# Design review: a minibinder against a bacterial HIT family protein

The target is a bacterial protein of the histidine triad (HIT) family.

Target sequence: MEGCHTCGLVVRRDRSEAQPWDQILRTPGVDVVHAYNTSLPGWIVIVTRRHLAAIDEMNDAEEAELGPLIRDVSVALKRAVQCAKTYVMQFAEAEGHSHVHFHIVPRAEDLPPENRSAKCFNYLGVDASEQLSDEAMNEVTATIREHLVATRAWVGRA

Starting binder, 65 residues: GVEVLRFRENGLWHFMILEVDDDGDVLRILRILSANSPSREEAERVRAEALREAERLDRELRRRR

Predicted starting complex, target first:
């Protein structure tokens, strides 16, 4: 809310001011987006729409969405970028930036060993010359969205 | 051993202290230290703290069996 960067992004999506990659899918409880300072196509973030500081603050409806959504995003990633599996992580430890979000990271079969496990974060916070363009992110996330909506009726209306 | 990995999320730098084996494979995450603002000065302060903490943890792990 006040002073929360993530809340500001949710408001921008509410106002239709976000790029397609920054609003892959919007459910009642969460936003599904691409990470914006990465060099790894398909680095997905599931962000709670309410400002929650810890996962135990989720209500029943949000909880019910999360498990199926993590699975469906992982399936969509496998289809869109041909990864062997996904890593799923939740931290949100920065002071004033505790807004709950989940990283879902495609693990390619040939991912260099030095970038596996927690080291996949080598792909996040990269230099501007290494960051994916809006066009590249929009292209990959359009494919991810197609698979998400084909798997389950996450968006029950047009 | 012990390694420090940095990443940026929502404009803030984070520093992850990792325990790794001889092949460099991650055994566990020991600690995460995060900047409280996007300033370069704060990021460098936290980075320095992460490096000091990593050295301390490395010494502790070598003493334990």

The site on the target includes strand residues V33, V45, V47, H101 and H103, helical residues around H5 and from A118 to N122, and loops carrying Y36, N37, F91, A94, H97 and L124. The binder meets it with three strands and their adjoining loops.

Each step applies one or more substitutions to the running best, initially the starting binder. All structures and outcomes are computed, and none has been confirmed by experiment.

## Step 1: R6→K and F7→M

Of the starting design and the variant with R6→K and F7→M, the starting design is predicted to bind far better. On the binder's first strand, R6 only grazes target F121 and L124, while F7 rests against both. The variant cannot be placed reliably. Losing an aromatic ring at this hydrophobic patch is a plausible cause, though the two substitutions are not separated.

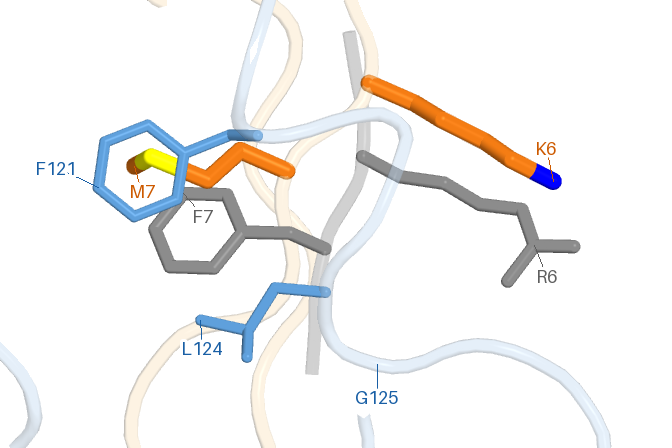
R6→K and F7→M near target F121, L124 and G125, with old side chains in gray, new ones in orange and target residues in blue. Only one of the repeated predictions is pictured each time, with dashes for its possible hydrogen bonds; a bond that most other predictions lack is treated as absent in the text.

## Step 2: L5→Q and R8→H

The modeled complex suggests that L5→Q with R8→H loosens binding. Both lie on the first strand, where L5 touches target K119, F121 and N122, and R8 makes a backbone hydrogen bond to target N37. The variant's position is uncertain. A polar glutamine may cover the target's F121 less well than leucine, but the new histidine could also contribute.

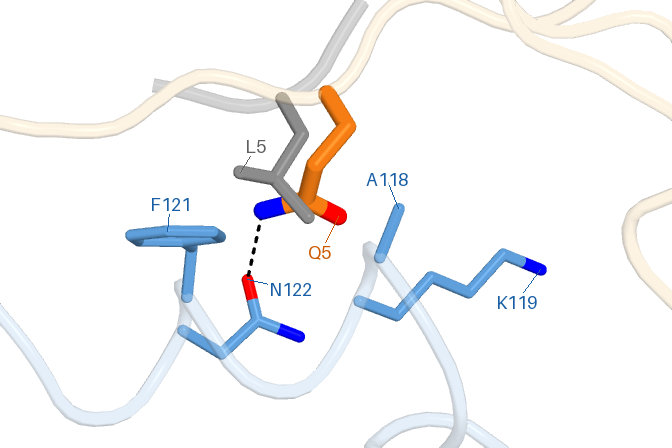
L5→Q beside target A118, K119, F121 and N122.

## Step 3: E9→Y and N10→R

When you put E9→Y and N10→R into the binder, predicted affinity falls sharply. E9, on the first strand, hydrogen bonds to target H101 and H103, while N10, in the following loop, touches target H5 and hydrogen bonds to T6. No dependable complex emerges. The larger side chains may disrupt these polar contacts without supplying useful replacements.

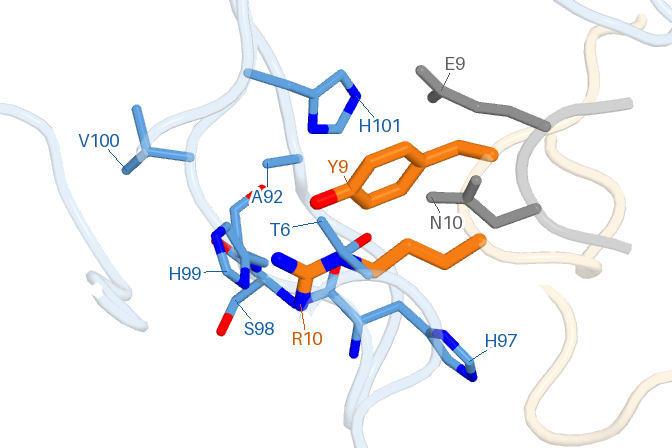
E9→Y and N10→R, overlaid on the earlier pose, near target T6, H97, H99 and H101.

## Step 4: E3→V and V26→S

Between the running best and the variant with E3→V and V26→S, the prediction strongly favors the running best. Binder E3 forms a salt bridge with target K119, and loop residue V26 lies against target S117 and K119. The variant has no clear placement, perhaps because it removes both a countercharge and a nonpolar neighbor from the same lysine.

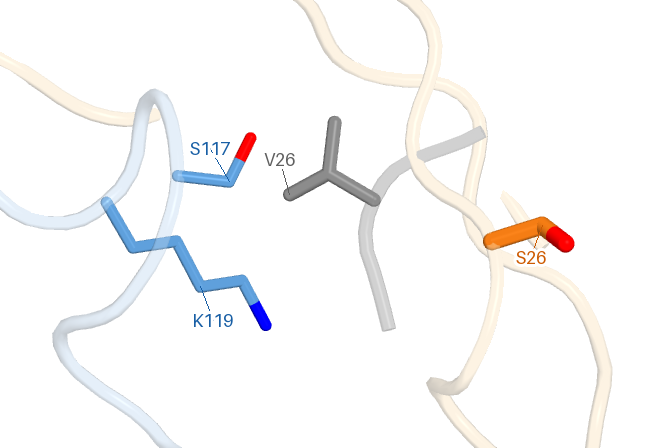
V26→S, overlaid on the earlier pose, beside target S117 and K119.

## Step 5: E9→Y and S34→T

Modeling suggests that E9→Y with S34→T weakens binding. Tyrosine again displaces the carboxylate that bonds to target H101 and H103, and threonine adds a methyl group where third-strand S34 meets target A94. With the variant's pose unresolved, the loss cannot be assigned to either.

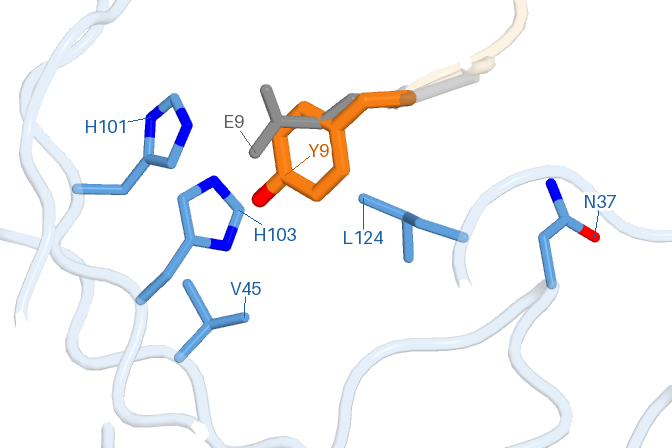
E9→Y among target N37, V45, H101, H103 and L124.

## Step 6: R8→W and N36→Y

With R8→W and N36→Y in the binder, expected affinity falls. R8 has a backbone hydrogen bond to target N37, and binder loop residue N36 only brushes target E95. Both become bulky aromatics, but there is no trustworthy pose to show where the rings go, and the old contacts do not explain the decline.

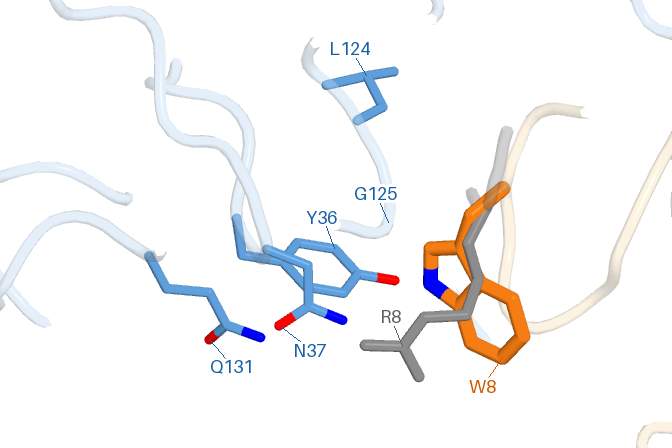
R8→W near target Y36, N37, L124 and G125.

## Step 7: F7→Y and N10→F

Of the running best and the variant with F7→Y and N10→F, the better predicted binder is the variant. Y7 keeps a ring against target F121 and L124. F10 gives up the hydrogen bond to target T6, retains contact with H5 and reaches H97 and H101. Binder R8 also gains a backbone-to-backbone hydrogen bond with target L124.

An aromatic ring among the histidines may more than repay the lost polar bond, although this step isolates neither substitution. Both are carried forward.

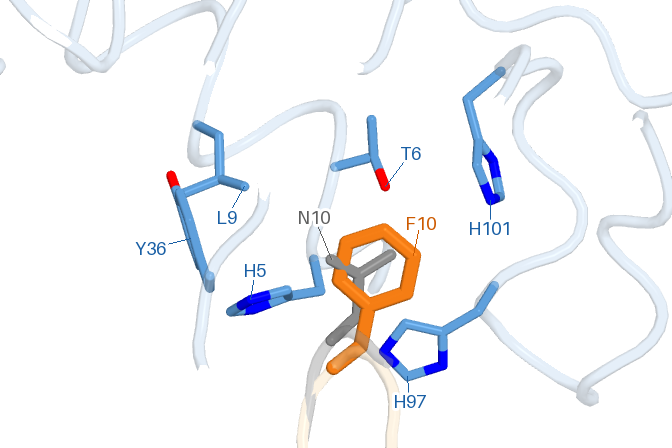
N10→F among target H5, T6, H97 and H101.

## Step 8: Y7→F and E9→F

The modeled complex suggests that Y7→F with E9→F loosens binding. F7 touches target F121 and L124 as tyrosine does. F9 trades glutamate's hydrogen bonds for ring contacts with target V45, H101, H103 and L124, while binder F10 loses target H101 and gains Y36. The cost could lie in the missing hydroxyl, the missing hydrogen bonds or both.

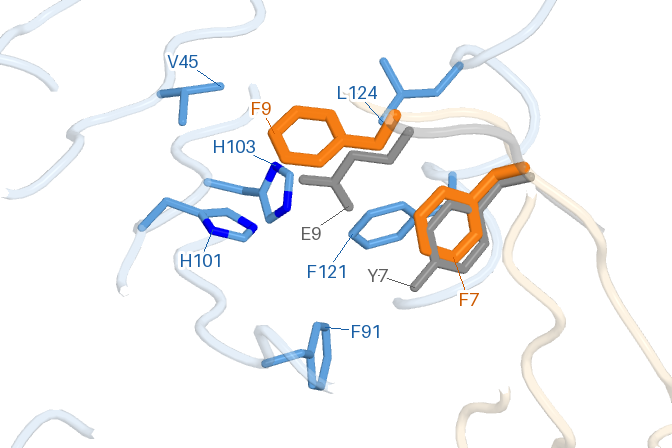
Y7→F and E9→F with target V45, H101, H103, F121 and L124.

## Step 9: H14→N

When you put H14→N into the binder, predicted affinity holds about level. H14, on the second strand, makes only glancing contact with target A94, and asparagine finds no consistent partner. The histidine appears to add little directly, and the running best is unchanged.

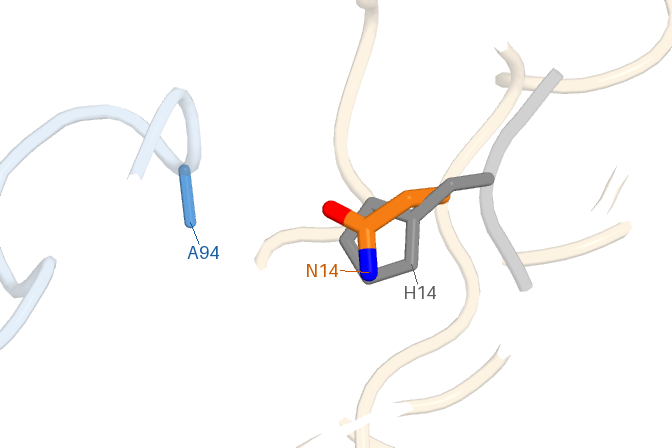
H14→N near target A94.

## Step 10: Y7→F and H14→N

Against the variant with Y7→F and H14→N, the running best is the better predicted binder. F7 still meets target F121 and L124, N14 has no lasting contact, and binder I32 picks up target E93. Since H14→N alone is about neutral, the comparison points to a preference for tyrosine at binder position 7. The contacts do not reveal why its hydroxyl would help.

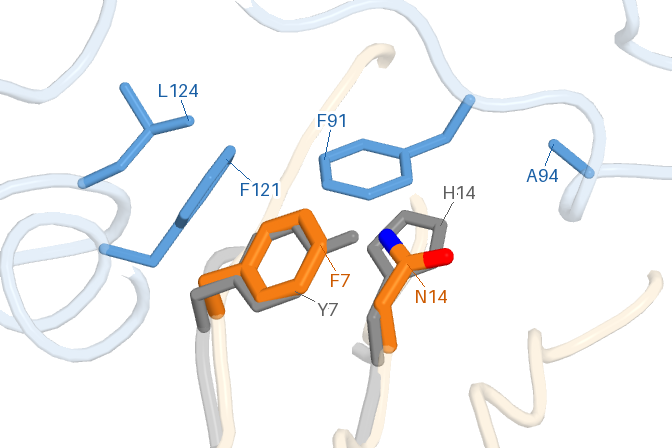
Y7→F and H14→N with target F91, A94, F121 and L124.

## Step 11: E9→F and S34→A

Modeling suggests that E9→F with S34→A tightens binding. F9 exchanges the hydrogen bonds to target H101 and H103 for packing against those histidines, V45 and L124. A34 touches target H97, whereas serine touches A94. Binder F10 leaves target H101 but gains V33 and a backbone hydrogen bond to H5, and binder V26 loses target S117.

The neighboring phenylalanines plausibly bury more nonpolar surface on the target's strands. This variant differs from that of step 8 in having both Y7 and A34, so F9 cannot take sole credit. Both substitutions join the running best.

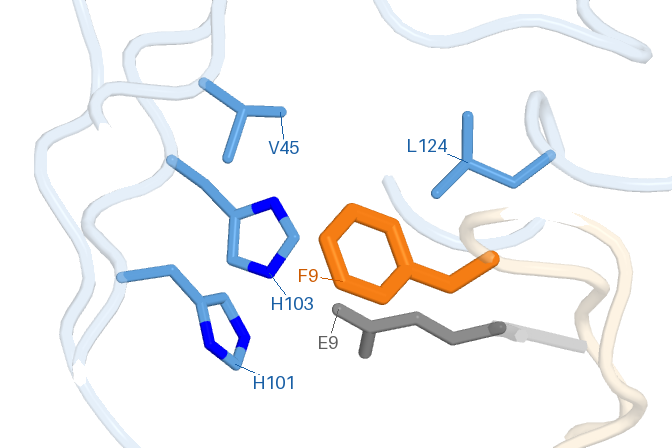
E9→F among target V45, H101, H103 and L124.

## Step 12: G11→I and G24→K

Adding G11→I and G24→K makes computed affinity fall steeply. These binder loop glycines make backbone hydrogen bonds to target Y36 and K119, respectively, and the variant settles into no reliable pose. Glycine permits tight turns and close approaches that larger residues may prevent, and the new lysine could also repel target K119.

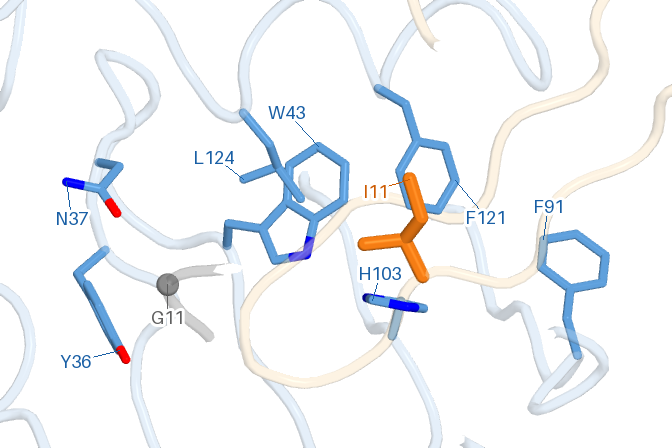
G11→I, overlaid on the earlier pose, near target Y36, N37, W43 and H103.

## Step 13: F9→Y

Of the running best and the F9→Y variant, the running best is expected to bind better. Y9 stays against target H101 and H103 and forms hydrogen bonds to T6 and H101, but loses V45 and L124. Binder F10 also loses a backbone hydrogen bond to target Y36.

New contacts from binder R8, H14 and I32 to target G125, H97 and A94, respectively, do not compensate. Nonpolar fit seems to matter more here than added hydrogen bonds.

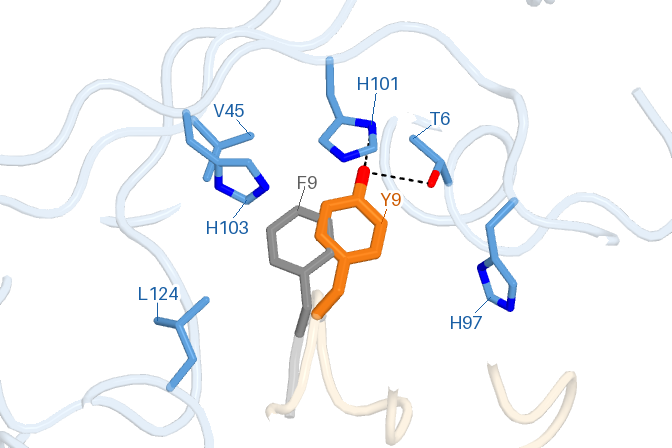
F9→Y among target T6, V45, H101, H103 and L124.

## Step 14: Y7→M and A34→L

The prediction is that Y7→M with A34→L greatly loosens binding. Methionine removes the ring lying on target F121 and L124, and leucine adds bulk where alanine meets target H97. The variant cannot be positioned with confidence. The result echoes step 1, though crowding at binder position 34 is also a possible cause.

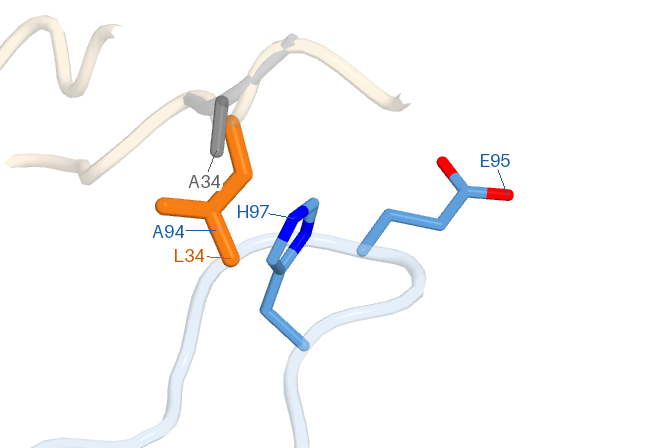
A34→L, overlaid on the earlier pose, beside target A94, E95 and H97.

## Step 15: F9→Y and I29→L

When you put F9→Y and I29→L into the binder, predicted affinity drops sharply. Y9 keeps target V45, H101 and H103 but loses L124. On the third strand, I29 spans target F91 and A118, whereas leucine reaches only F91. Binder F10 loses target V47, and binder N36 gains a hydrogen bond to target H97. The decline exceeds that of F9→Y alone, suggesting that isoleucine's branching fits this spot better.

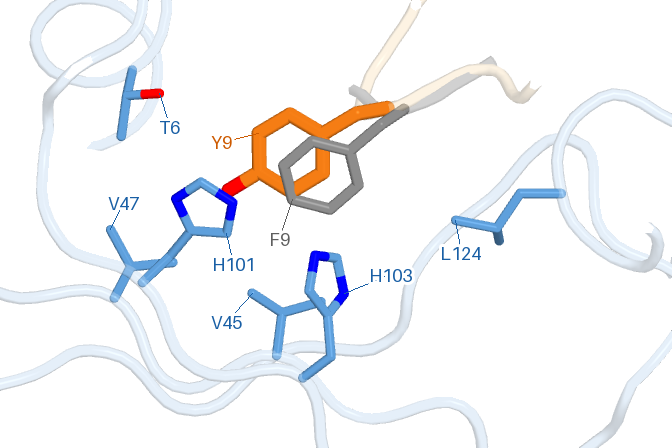
F9→Y with target V45, V47, H101, H103 and L124.

## Step 16: R8→N

Between the running best and the R8→N variant, the better modeled binder is the variant. Arginine leans against target N37, whereas asparagine hydrogen bonds to it and preserves the backbone pairing with target L124. Binder N36 also gains a hydrogen bond to target H97. The gain belongs to this single substitution, probably because a short amide suits the nearby target amide. It is carried forward.

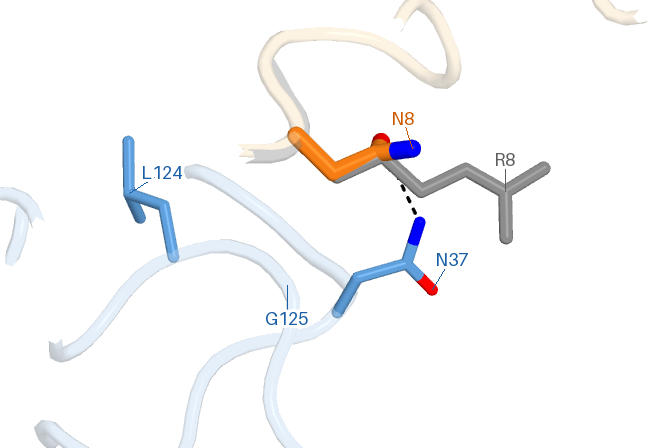
R8→N beside target N37, L124 and G125.

## Step 17: L5→A and Y7→Q

Modeling suggests that L5→A with Y7→Q weakens binding severely. L5 covers target K119, F121 and N122, and Y7 covers target F121 and L124. No credible pose remains. Shortening one side chain and replacing the other's ring with an amide likely strips much of the hydrophobic cover from target F121.

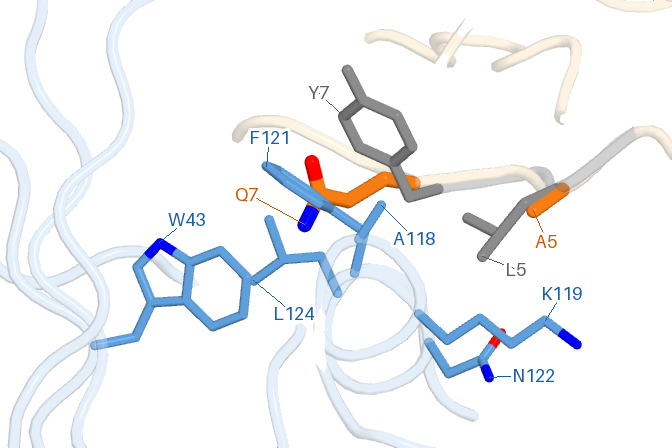
L5→A and Y7→Q, overlaid on the earlier pose, near target K119, F121, N122 and L124.

## Step 18: H14→L and N36→K

With H14→L and N36→K in the binder, expected affinity falls a long way. In the running best, H14 skims target H97 and N36 hydrogen bonds to it. The variant's placement is uncertain. A long, charged lysine may fail to reproduce that bond, and the earlier tolerance of asparagine at binder position 14 need not extend to leucine.

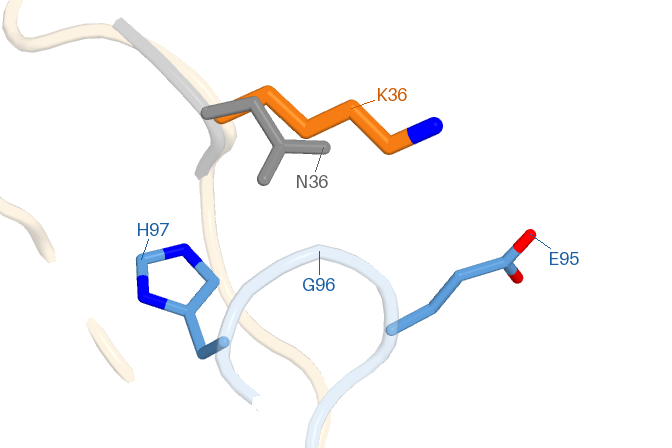
N36→K, overlaid on the earlier pose, near target E95, G96 and H97.

## The final design

The best design overall comes from step 16 and carries F7→Y, R8→N, E9→F, N10→F and S34→A. It is predicted to bind far better than the start, with a confidently modeled interface.

Final sequence: GVEVLRYNFFGLWHFMILEVDDDGDVLRILRILAANSPSREEAERVRAEALREAERLDRELRRRR

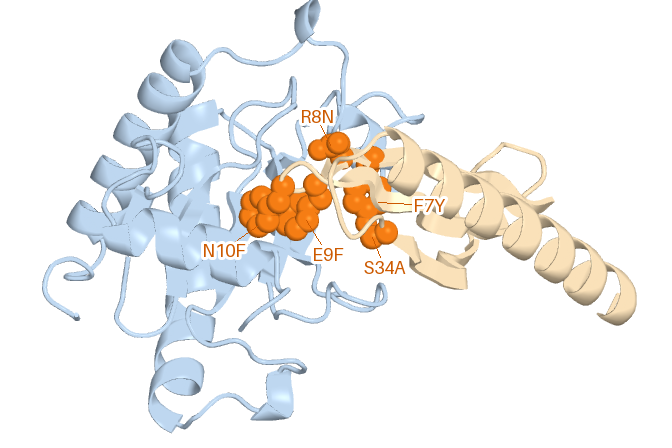
The final complex, with the target in pale blue, the binder in pale orange and side chains that differ from the start as orange spheres.

## What this target wants from a binder

The predictions favor an interface built around the binder's first strand and the loop after it. L5 and an aromatic residue at position 7, preferably tyrosine, cover target F121. A short amide at position 8 bonds to target N37 while its backbone pairs with L124. Position 9 favors phenylalanine over tyrosine against target V45, H101, H103 and L124, and a phenylalanine at position 10 reaches target L9, V33, Y36, V45 and V47.

Around this center, the favored design surrounds target K119 with acidic E3 and nonpolar L18 and V26. It keeps isoleucine at position 29 against target F91 and A118, and presents a small A34 and a hydrogen-bonding N36 to target H97.

The predictions argue against removing the ring at binder position 7, putting tyrosine at 9, making 5 or 26 smaller or polar, swapping I29 for leucine, enlarging 34 or 36, and replacing glycines 11 and 24. Apart from tyrosine at 9, these cautions rest on paired substitutions, so each position's own share remains uncertain.